The starting design was a 68-residue minibinder that laid two helices against the putative N-acetyltransferase YjaB from Alphaproteobacteria. All structures and binding effects described here, however plausible, were computed rather than measured.

Target sequence: MNDTTSLIRAYQPEDIEPVMAVWAAANALAHPFLETVFVVEVERSIREDFLPISETYVLEDKDQVIGFIALIGNQIGGLFLDPACHRRGYGRALVDHAVTLKGPLKVEVFRENAIGRPFYEGCGFERIEDEFHAPSGQMNRKMAMPGA

Starting design: SEIEELLRQIMFTFQAMMDTLQKIKDVSDAGGGEEGEAERRRLRAILRRLLAEFRELRRQLKEARARQ

Structure prediction before any mutation:
């Protein structure tokens, strides 16, 4: 399946700009003024906090980074794909790769997330509990693969 | 660890902010009217609270990392 053009490998410092580009594309960060201030602060946190501390793997297709998964232990901290590359099994491939390295995984996703929640259910994650997230007013669904 | 827990909370707060932004976009695409404007104001207030939480968590992370 992935024997010609795609590859999953560990993040390297040289991947910083491609990773930030995927993150920006995945999150559609072309929003008005408020989003501009927000984007600067979040981008800085990804660069300075998350990438240095987390265990990150990138997916390349045709020598381009098109996705990444960031792990905090066996917790998925983030999973992002270039929107043009959805529905090619790449998200599942990143999750499967993380499983080979860390064993059963955990993830948190809003209960009402109509894209992420079904995706993780399809990967074998099961609901552990729902917790109210007061700042957003939404239920956070904590999920885990069996054995996690 | 304290660092890992703070990172988890920061990433979830980020996810919440992105979800809120998407809802603002969806309400805007659905059109105007007084109900649409009220919903956008509500969602923007939520976004500001999330940003404040994000900033506070980052401050705590910086302090925790400095102790290690």
């Amino acid at each position: 399946m992935n024997d010609t053009t795609s590859l999953i490998r560990a993040y390297q410092p040289e991947d910083i700009e491609p990773v930030m580009a995927v993150w920006a594309a995945a999150n559609a960060l072309a929003h008005p003024f408020l989003e501009t201030v927000f984007v600067v602060e979040v981008e800085r946190s990804i660069r300075e906090d998350f990438l240095p501390i987390s265990e990150t793997y990138v997916l390349e297709d045709k020598d381009q980074v098109i996705g990444f998964i960031a792990l905090i232990g066996n917790q998925i901290g983030g999973l992002f794909l270039d929107p043009a590359c959805h529905r090619r099994g790449y998200g599942r491939a990143l999750v499967d790769h993380a499983v080979t390295l860390k064993g059963p995984l955990k993830v948190e996703v809003f209960r009402e997330n109509a894209i992420g929640r079904p995706f993780y259910e399809g990967c074998g994650f099961e609901r552990i509990e729902d917790e109210f997230h007061a700042p957003s007013g939404q239920m956070n669904r904590k999920m885990a693969m069996p054995g996690a | 660890s304290e660092i890992e827990e703070l990172l988890r909370q920061i990433m979830f707060t980020f996810q919440a902010m992105m979800d809120t932004l998407q809802k603002i976009k969806d309400v805007s695409d659905a059109g105007g009217g007084e109900e649409g404007e009220a919903e956008r104001r509500r969602l923007r207030a939520i976004l500001r609270r999330l940003l404040a939480e994000f900033r506070e968590l980052r401050r705590q992370l910086k302090e925790a990392r400095a102790r290690q």

The first helix supplied much of the hydrophobic contact. Its L7 and M11 lay against target F50, F12 and A16 against target F110, and M17, M18 and L21 against target F38. The second helix rested L50 on target P135 and S136, and its R55, R58 and R65 formed salt bridges along an acidic stretch of the target comprising E41, E48 and D49.

## Round 1: F54L

The binder with F54L was a stronger predicted hit than the starting design. Leucine kept the contacts that phenylalanine had made from the second helix to target V42 and S45. Nearby, binder F14 left target W23 for S45 and I46, and binder M17 reached target V42, so the smaller side chain may have let the first helix settle differently. This variant became the working design.

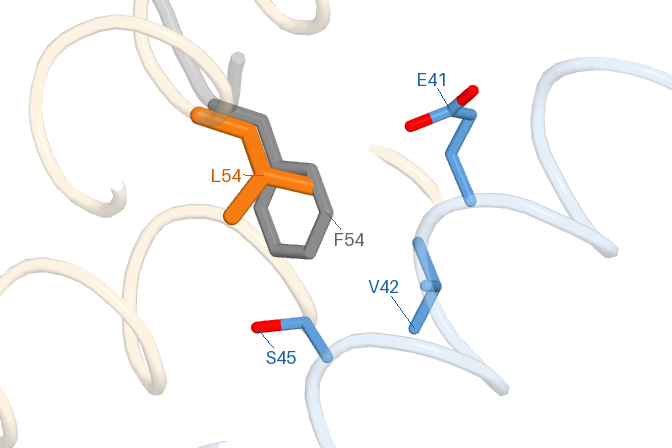
F54L beside target E41, V42 and S45, with the old side chain gray, the new one orange and target residues blue. Dashes in these pictures mark polar contacts in a single prediction; only those that persist from model to model count as bonds in the text.

## Round 2: A16V and L51H

As a result of A16V and L51H, predicted affinity was neither gained nor lost. Valine, on the first helix, kept alanine's contact with target F110 and added S136 and Q138. Histidine, on the second, lay against target F38 and E41 as leucine had. Binder F12 lost target E108 and V109, perhaps offsetting the additions. Neither mutation was kept.

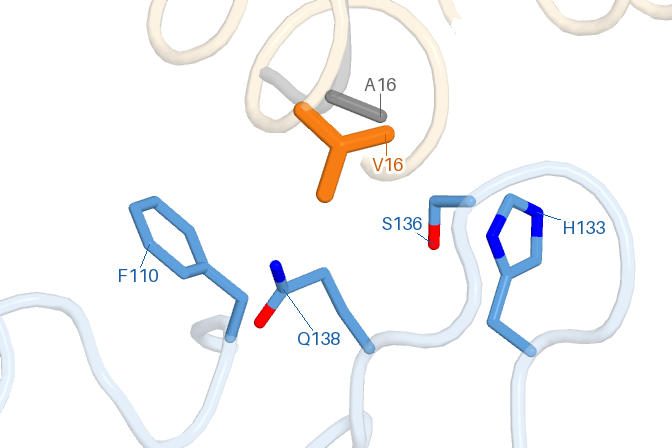
A16V with target F110, H133, S136 and Q138.

## Round 3: K62R

When K62R was introduced into the working design, modelled binding was essentially unchanged. Neither lysine nor arginine made a lasting target contact from this second-helix position, and the exchange preserved the charge. Lysine stayed.

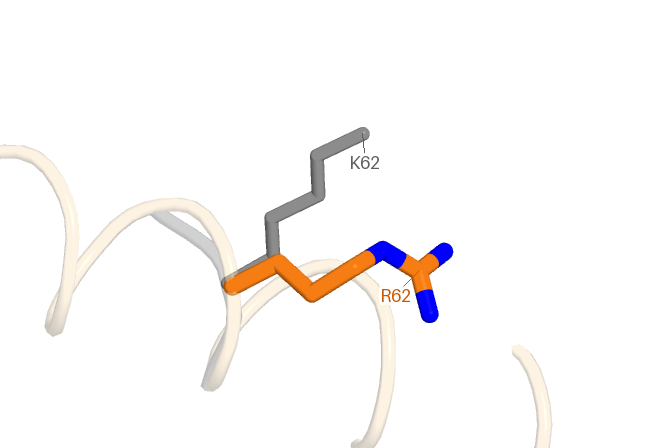
K62R, with no target residue near enough to be drawn.

## Round 4: L51Y

The L51Y form was predicted to grip the target far less tightly. Tyrosine still met target F38 and E41, but binder R55 lost its salt bridge to target E41, and binder L54 and L7 parted from target V42 and F50, respectively. Since histidine had been tolerated here alongside A16V, the likely difficulty was the greater bulk of tyrosine. The mutation was discarded.

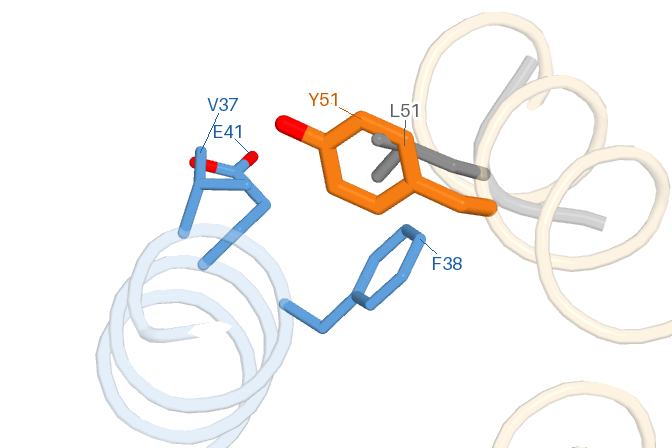
L51Y with target V37, F38 and E41.

## Round 5: E4K, F14V and I24K

Binding was evaluated for E4K, F14V and I24K, which together were predicted to help. All three lay on the first helix. I24 had only grazed target E35, whereas K24 formed a salt bridge with it. K4 kept the contact with target I72, and V14 retained target V42 while giving up S45 and I46. Added positive charge plausibly suited this acidic surface, although no mutation was tested alone. All three entered the working design.

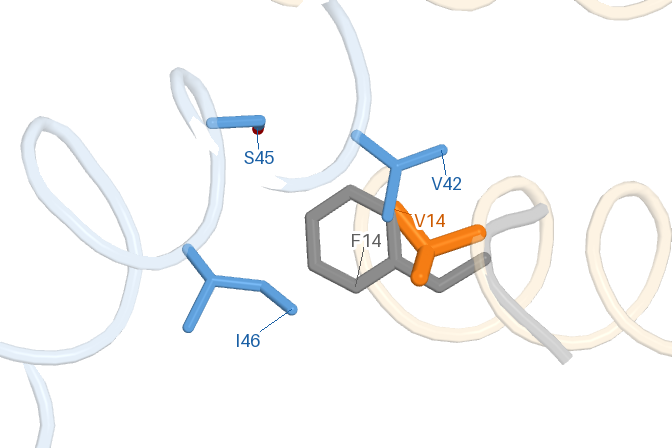
F14V with target V42, S45 and I46.

## Round 6: L7Y and R58M

With L7Y and R58M, the binder was a far weaker predicted hit than the working design. Methionine could not replace the salt bridges from R58 to target E48 and D49, and in a shifted pose it lay against target F38, E41 and V42. Y7 hydrogen-bonded to target D49 but lacked leucine's contacts with target S54 and I72. Either change could have displaced the binder, and both were dropped.

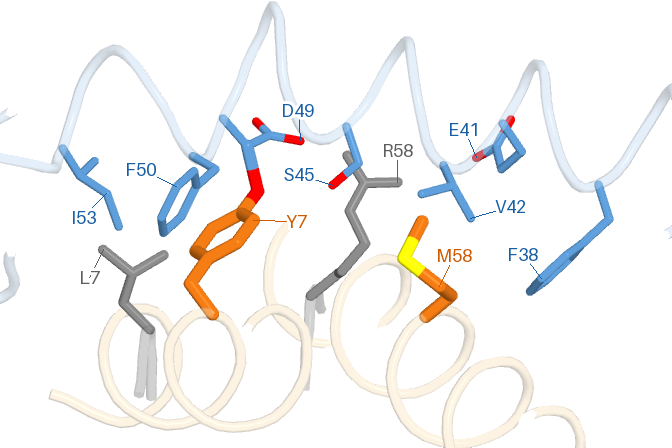
L7Y and R58M with target F38, E41, V42, S45, D49, F50 and I53.

## Round 7: K62R

Tried again on the updated working design, K62R brought neither gain nor loss in computed affinity. The side chain still had no stable partner on the target. Elsewhere, binder R49 gained a hydrogen bond to the backbone of target P135, and binder D19 left target F110. Lysine was again retained.

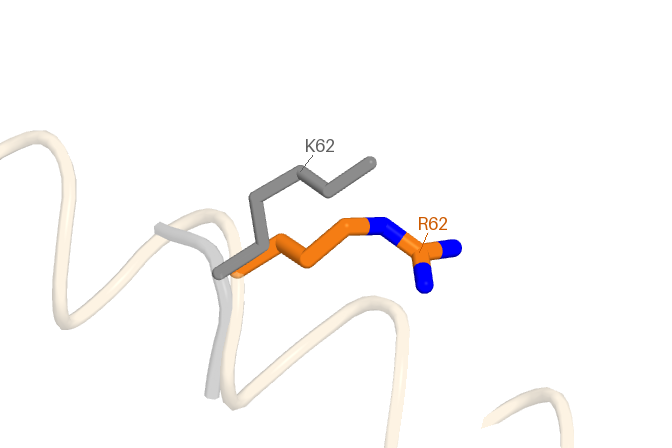
K62R, with no target residue within drawing distance.

## Round 8: I3K, M17E and R49V

Introducing I3K, M17E and R49V weakened predicted binding. Glutamate occupied methionine's place against target F38 and V42, a hydrophobic setting where a carboxylate probably paid a price for shedding water. K3 and V49 lost their predecessors' faint contacts with target I53 and P135, and binder R55 lost its salt bridge to target E41. None was carried forward.

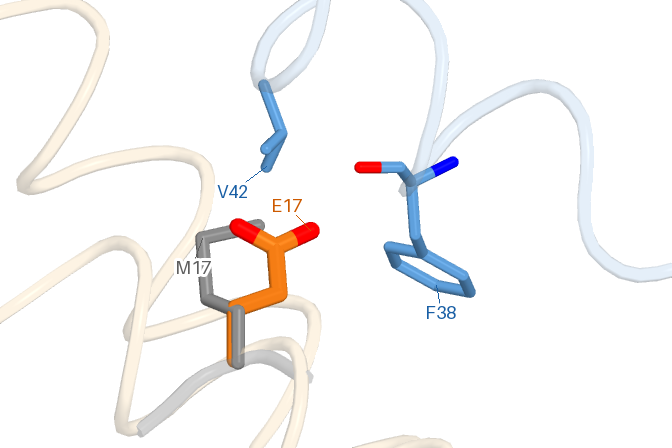
M17E with target F38 and V42.

## Round 9: R8F, I10N and L61K

The form carrying R8F, I10N and L61K had a far looser predicted grip. It could not be placed reliably on the target, so its new contacts were unknown. Previously, binder R8 had paired with target E108, I10 had brushed target S45 and D49, and L61 had rested on target D49 and I53. Making two hydrophobic positions polar may have disturbed the interface or the binder's own fold. The set was rejected.

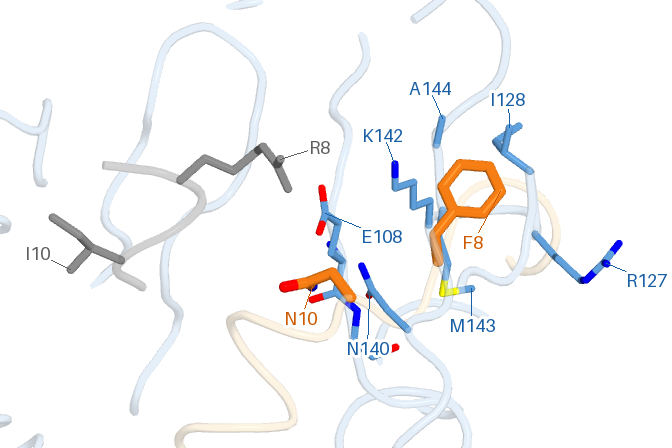
R8F and I10N laid onto the earlier pose, with target residues including E108, V109, N140 and K142.

## Round 10: F12W, K24G and R44K

Evaluated together, the binder mutations F12W, K24G and R44K hurt predicted binding. Tryptophan gained a hydrogen bond to target E108 but lost phenylalanine's contact with target F110. Glycine removed the salt bridge to target E35, although binder K44 formed one in its place, where arginine had only skimmed target F38. Glycine may also have destabilized the first helix. The working design stood.

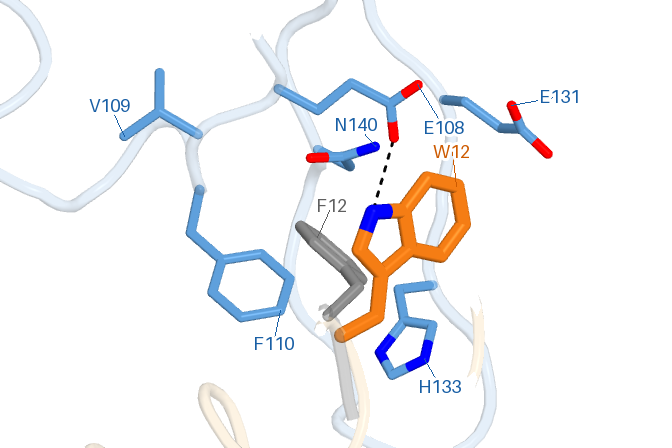
F12W with target E108, V109, F110, E131, H133 and N140.

## Round 11: K23H, L51N and L61P

The binder with K23H, L51N and L61P was a much weaker hit in the predictions. N51 kept target F38 but lost E41, P61 lost target D49 and I53, and H23 gave up a marginal contact with target Q138. Binder L7 also came away from target D49, F50 and S54. Proline lacks the backbone amide hydrogen that a helix uses, so it may have distorted the second helix. All three were discarded.

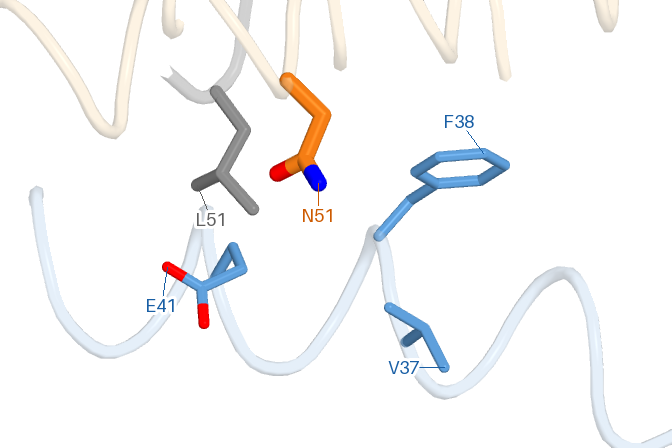
L51N with target V37, F38 and E41.

## Round 12: R48A

As a result of R48A, modelled affinity neither rose nor fell. Arginine and alanine alike made only glancing contact with target F38, suggesting that the long charged side chain contributed little from this part of the second helix. The mutation was not adopted.

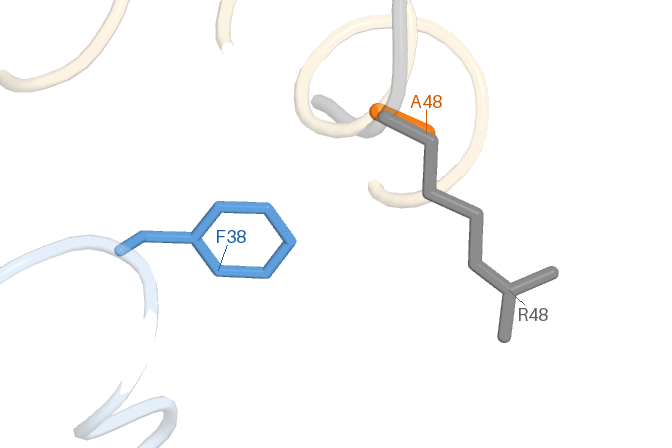
R48A with target F38.

## Round 13: M11F and F12R

When M11F and F12R were introduced, predicted binding stayed about the same. F11 kept methionine's contact with target F50 and added G77. R12 lay against target F110, H133 and N140, as phenylalanine had, but traded contact with target E108 for a salt bridge to E131. The mutations may each have been neutral or may have cancelled, and the pair was set aside.

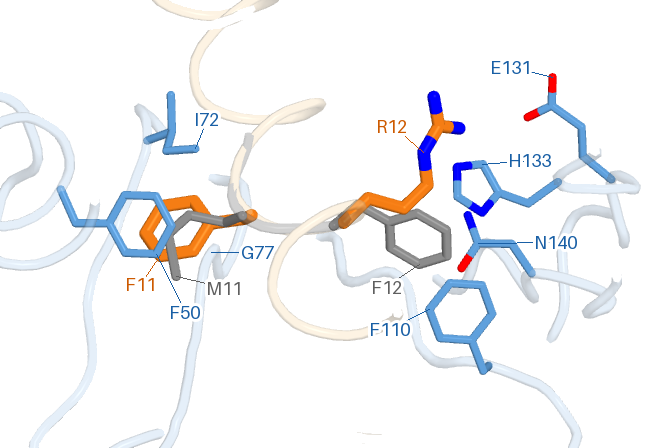
M11F and F12R with target F50, I72, G77, F110, E131, H133 and N140.

## Round 14: L47F, R48L and R58N

The L47F, R48L and R58N form was computed to hold the target far less tightly. F47 kept target F38 and added L34, which binder L48 also brushed. N58 hydrogen-bonded to target S45 but lost arginine's salt bridges to target E48 and D49. As in round 6, losing that long cationic side chain was a plausible cause, though it was not isolated. None of the three was kept.

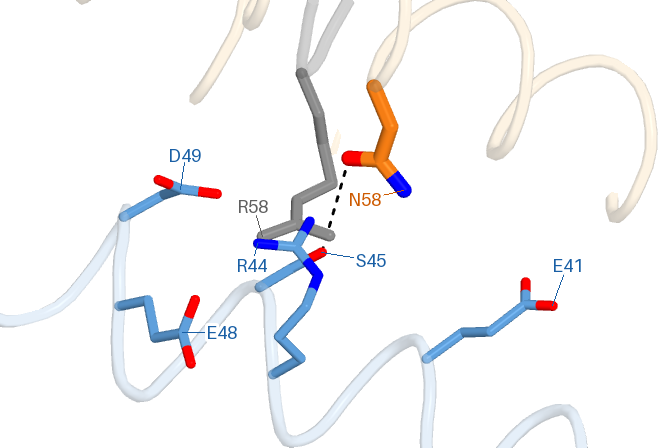
R58N with target E41, R44, S45, E48 and D49.

## Round 15: R8A and R65V

Binding was computed for R8A and R65V, which neither helped nor hurt. A8 lost the salt bridge to target E108 and only grazed target I72 and Q75, while V65 kept just a trace of arginine's contact with target I53. Both arginines therefore appeared dispensable, although they remained in the working design.

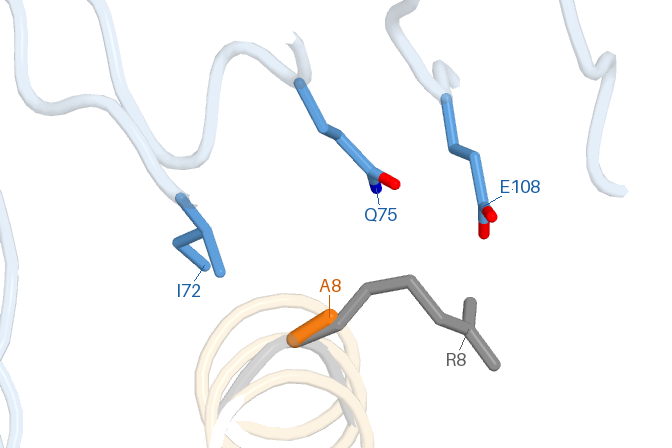
R8A with target I72, Q75 and E108.

## Round 16: L50D, R58L and L61N

The binder with L50D, R58L and L61N was predicted to be a far weaker hit. L50 had rested on target P135 and S136, R58 had paired with target E48 and D49, and L61 had covered target D49 and I53. None of the replacements held a steady contact, and the binder shifted, probably because its second helix had lost several supports at once. The mutations were dropped.

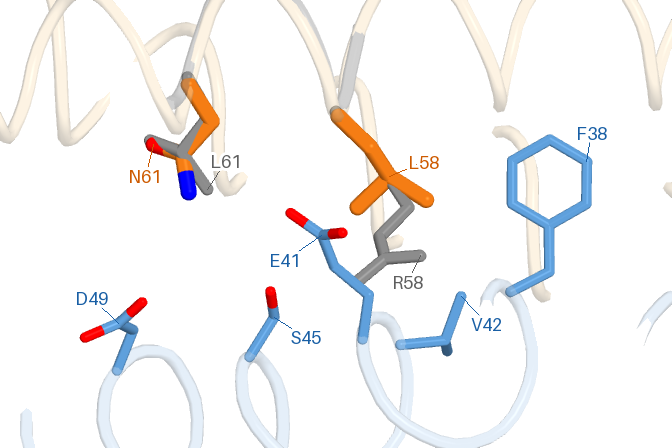
R58L and L61N, with the old binder laid onto the new pose, beside target F38, E41, V42, S45 and D49.

## Round 17: I10L and F12R

As a result of I10L and F12R, predicted affinity was gained. Like phenylalanine, R12 lay against target E108 and F110, but it added a salt bridge to target E108 and hydrogen bonds to that residue's backbone and to target N140. L10 remained peripheral, brushing target F50 as well as S45 and D49. The arginine network offered a plausible explanation, but F12R had brought no gain alongside M11F, so its neighbours may have mattered. Both mutations were kept.

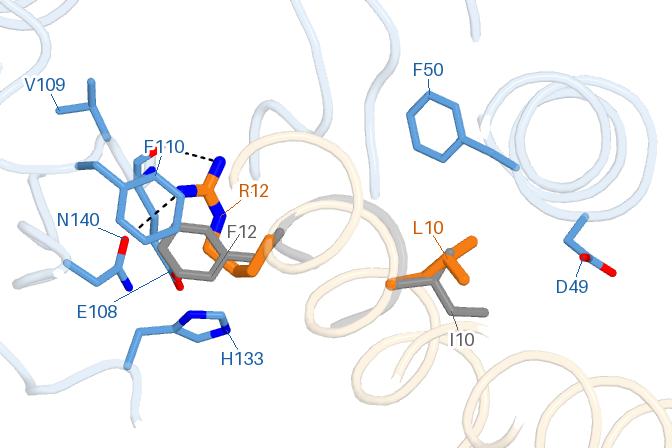
I10L and F12R with target D49, F50, E108, V109, F110, H133 and N140.

## The resulting design

The best design was that of round 17, which carried E4K, I10L, F12R, F14V, I24K and F54L. It was predicted to bind far better than the starting design, and its interface was modelled with confidence.

Final design: SEIKELLRQLMRTVQAMMDTLQKKKDVSDAGGGEEGEAERRRLRAILRRLLAELRELRRQLKEARARQ

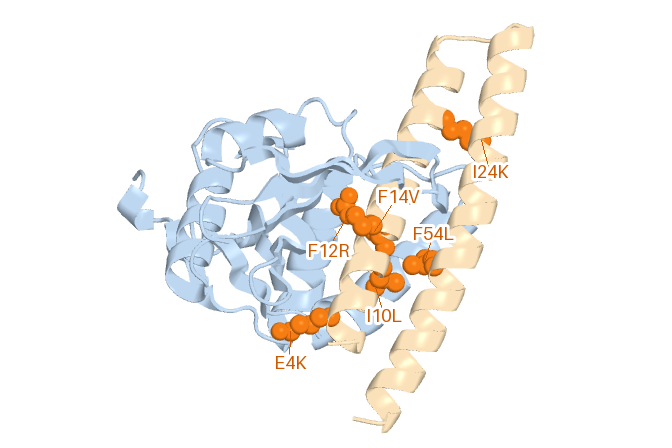
The final complex, with the target pale blue, the binder pale orange and side chains that differ from the start as orange spheres.

## What the target favored

The predictions favored a hydrophobic face of moderately sized side chains. Binder L7 and M11 covered target F50, while V14, M17, M18, L51 and L54 gathered around target F38 and V42. Binder L50 and L61 extended this face to target P135 and I53. More bulk was no assurance of benefit, since leucine outperformed phenylalanine at binder position 54 and tyrosine at 51.

Around that face, the predictions favored positive side chains within reach of target carboxylates: binder R58 at target E48 and D49, R55 at target E41, K24 at target E35 and, in company with L10, R12 at target E108. Binder R8, R48 and R65 appeared to matter less. Every variant lacking R58 fared far worse, although each carried other mutations. With the same caveat, the predictions argued against acidic residues at binder positions 17 and 50, glycine at 24, and polar residues or proline at 61.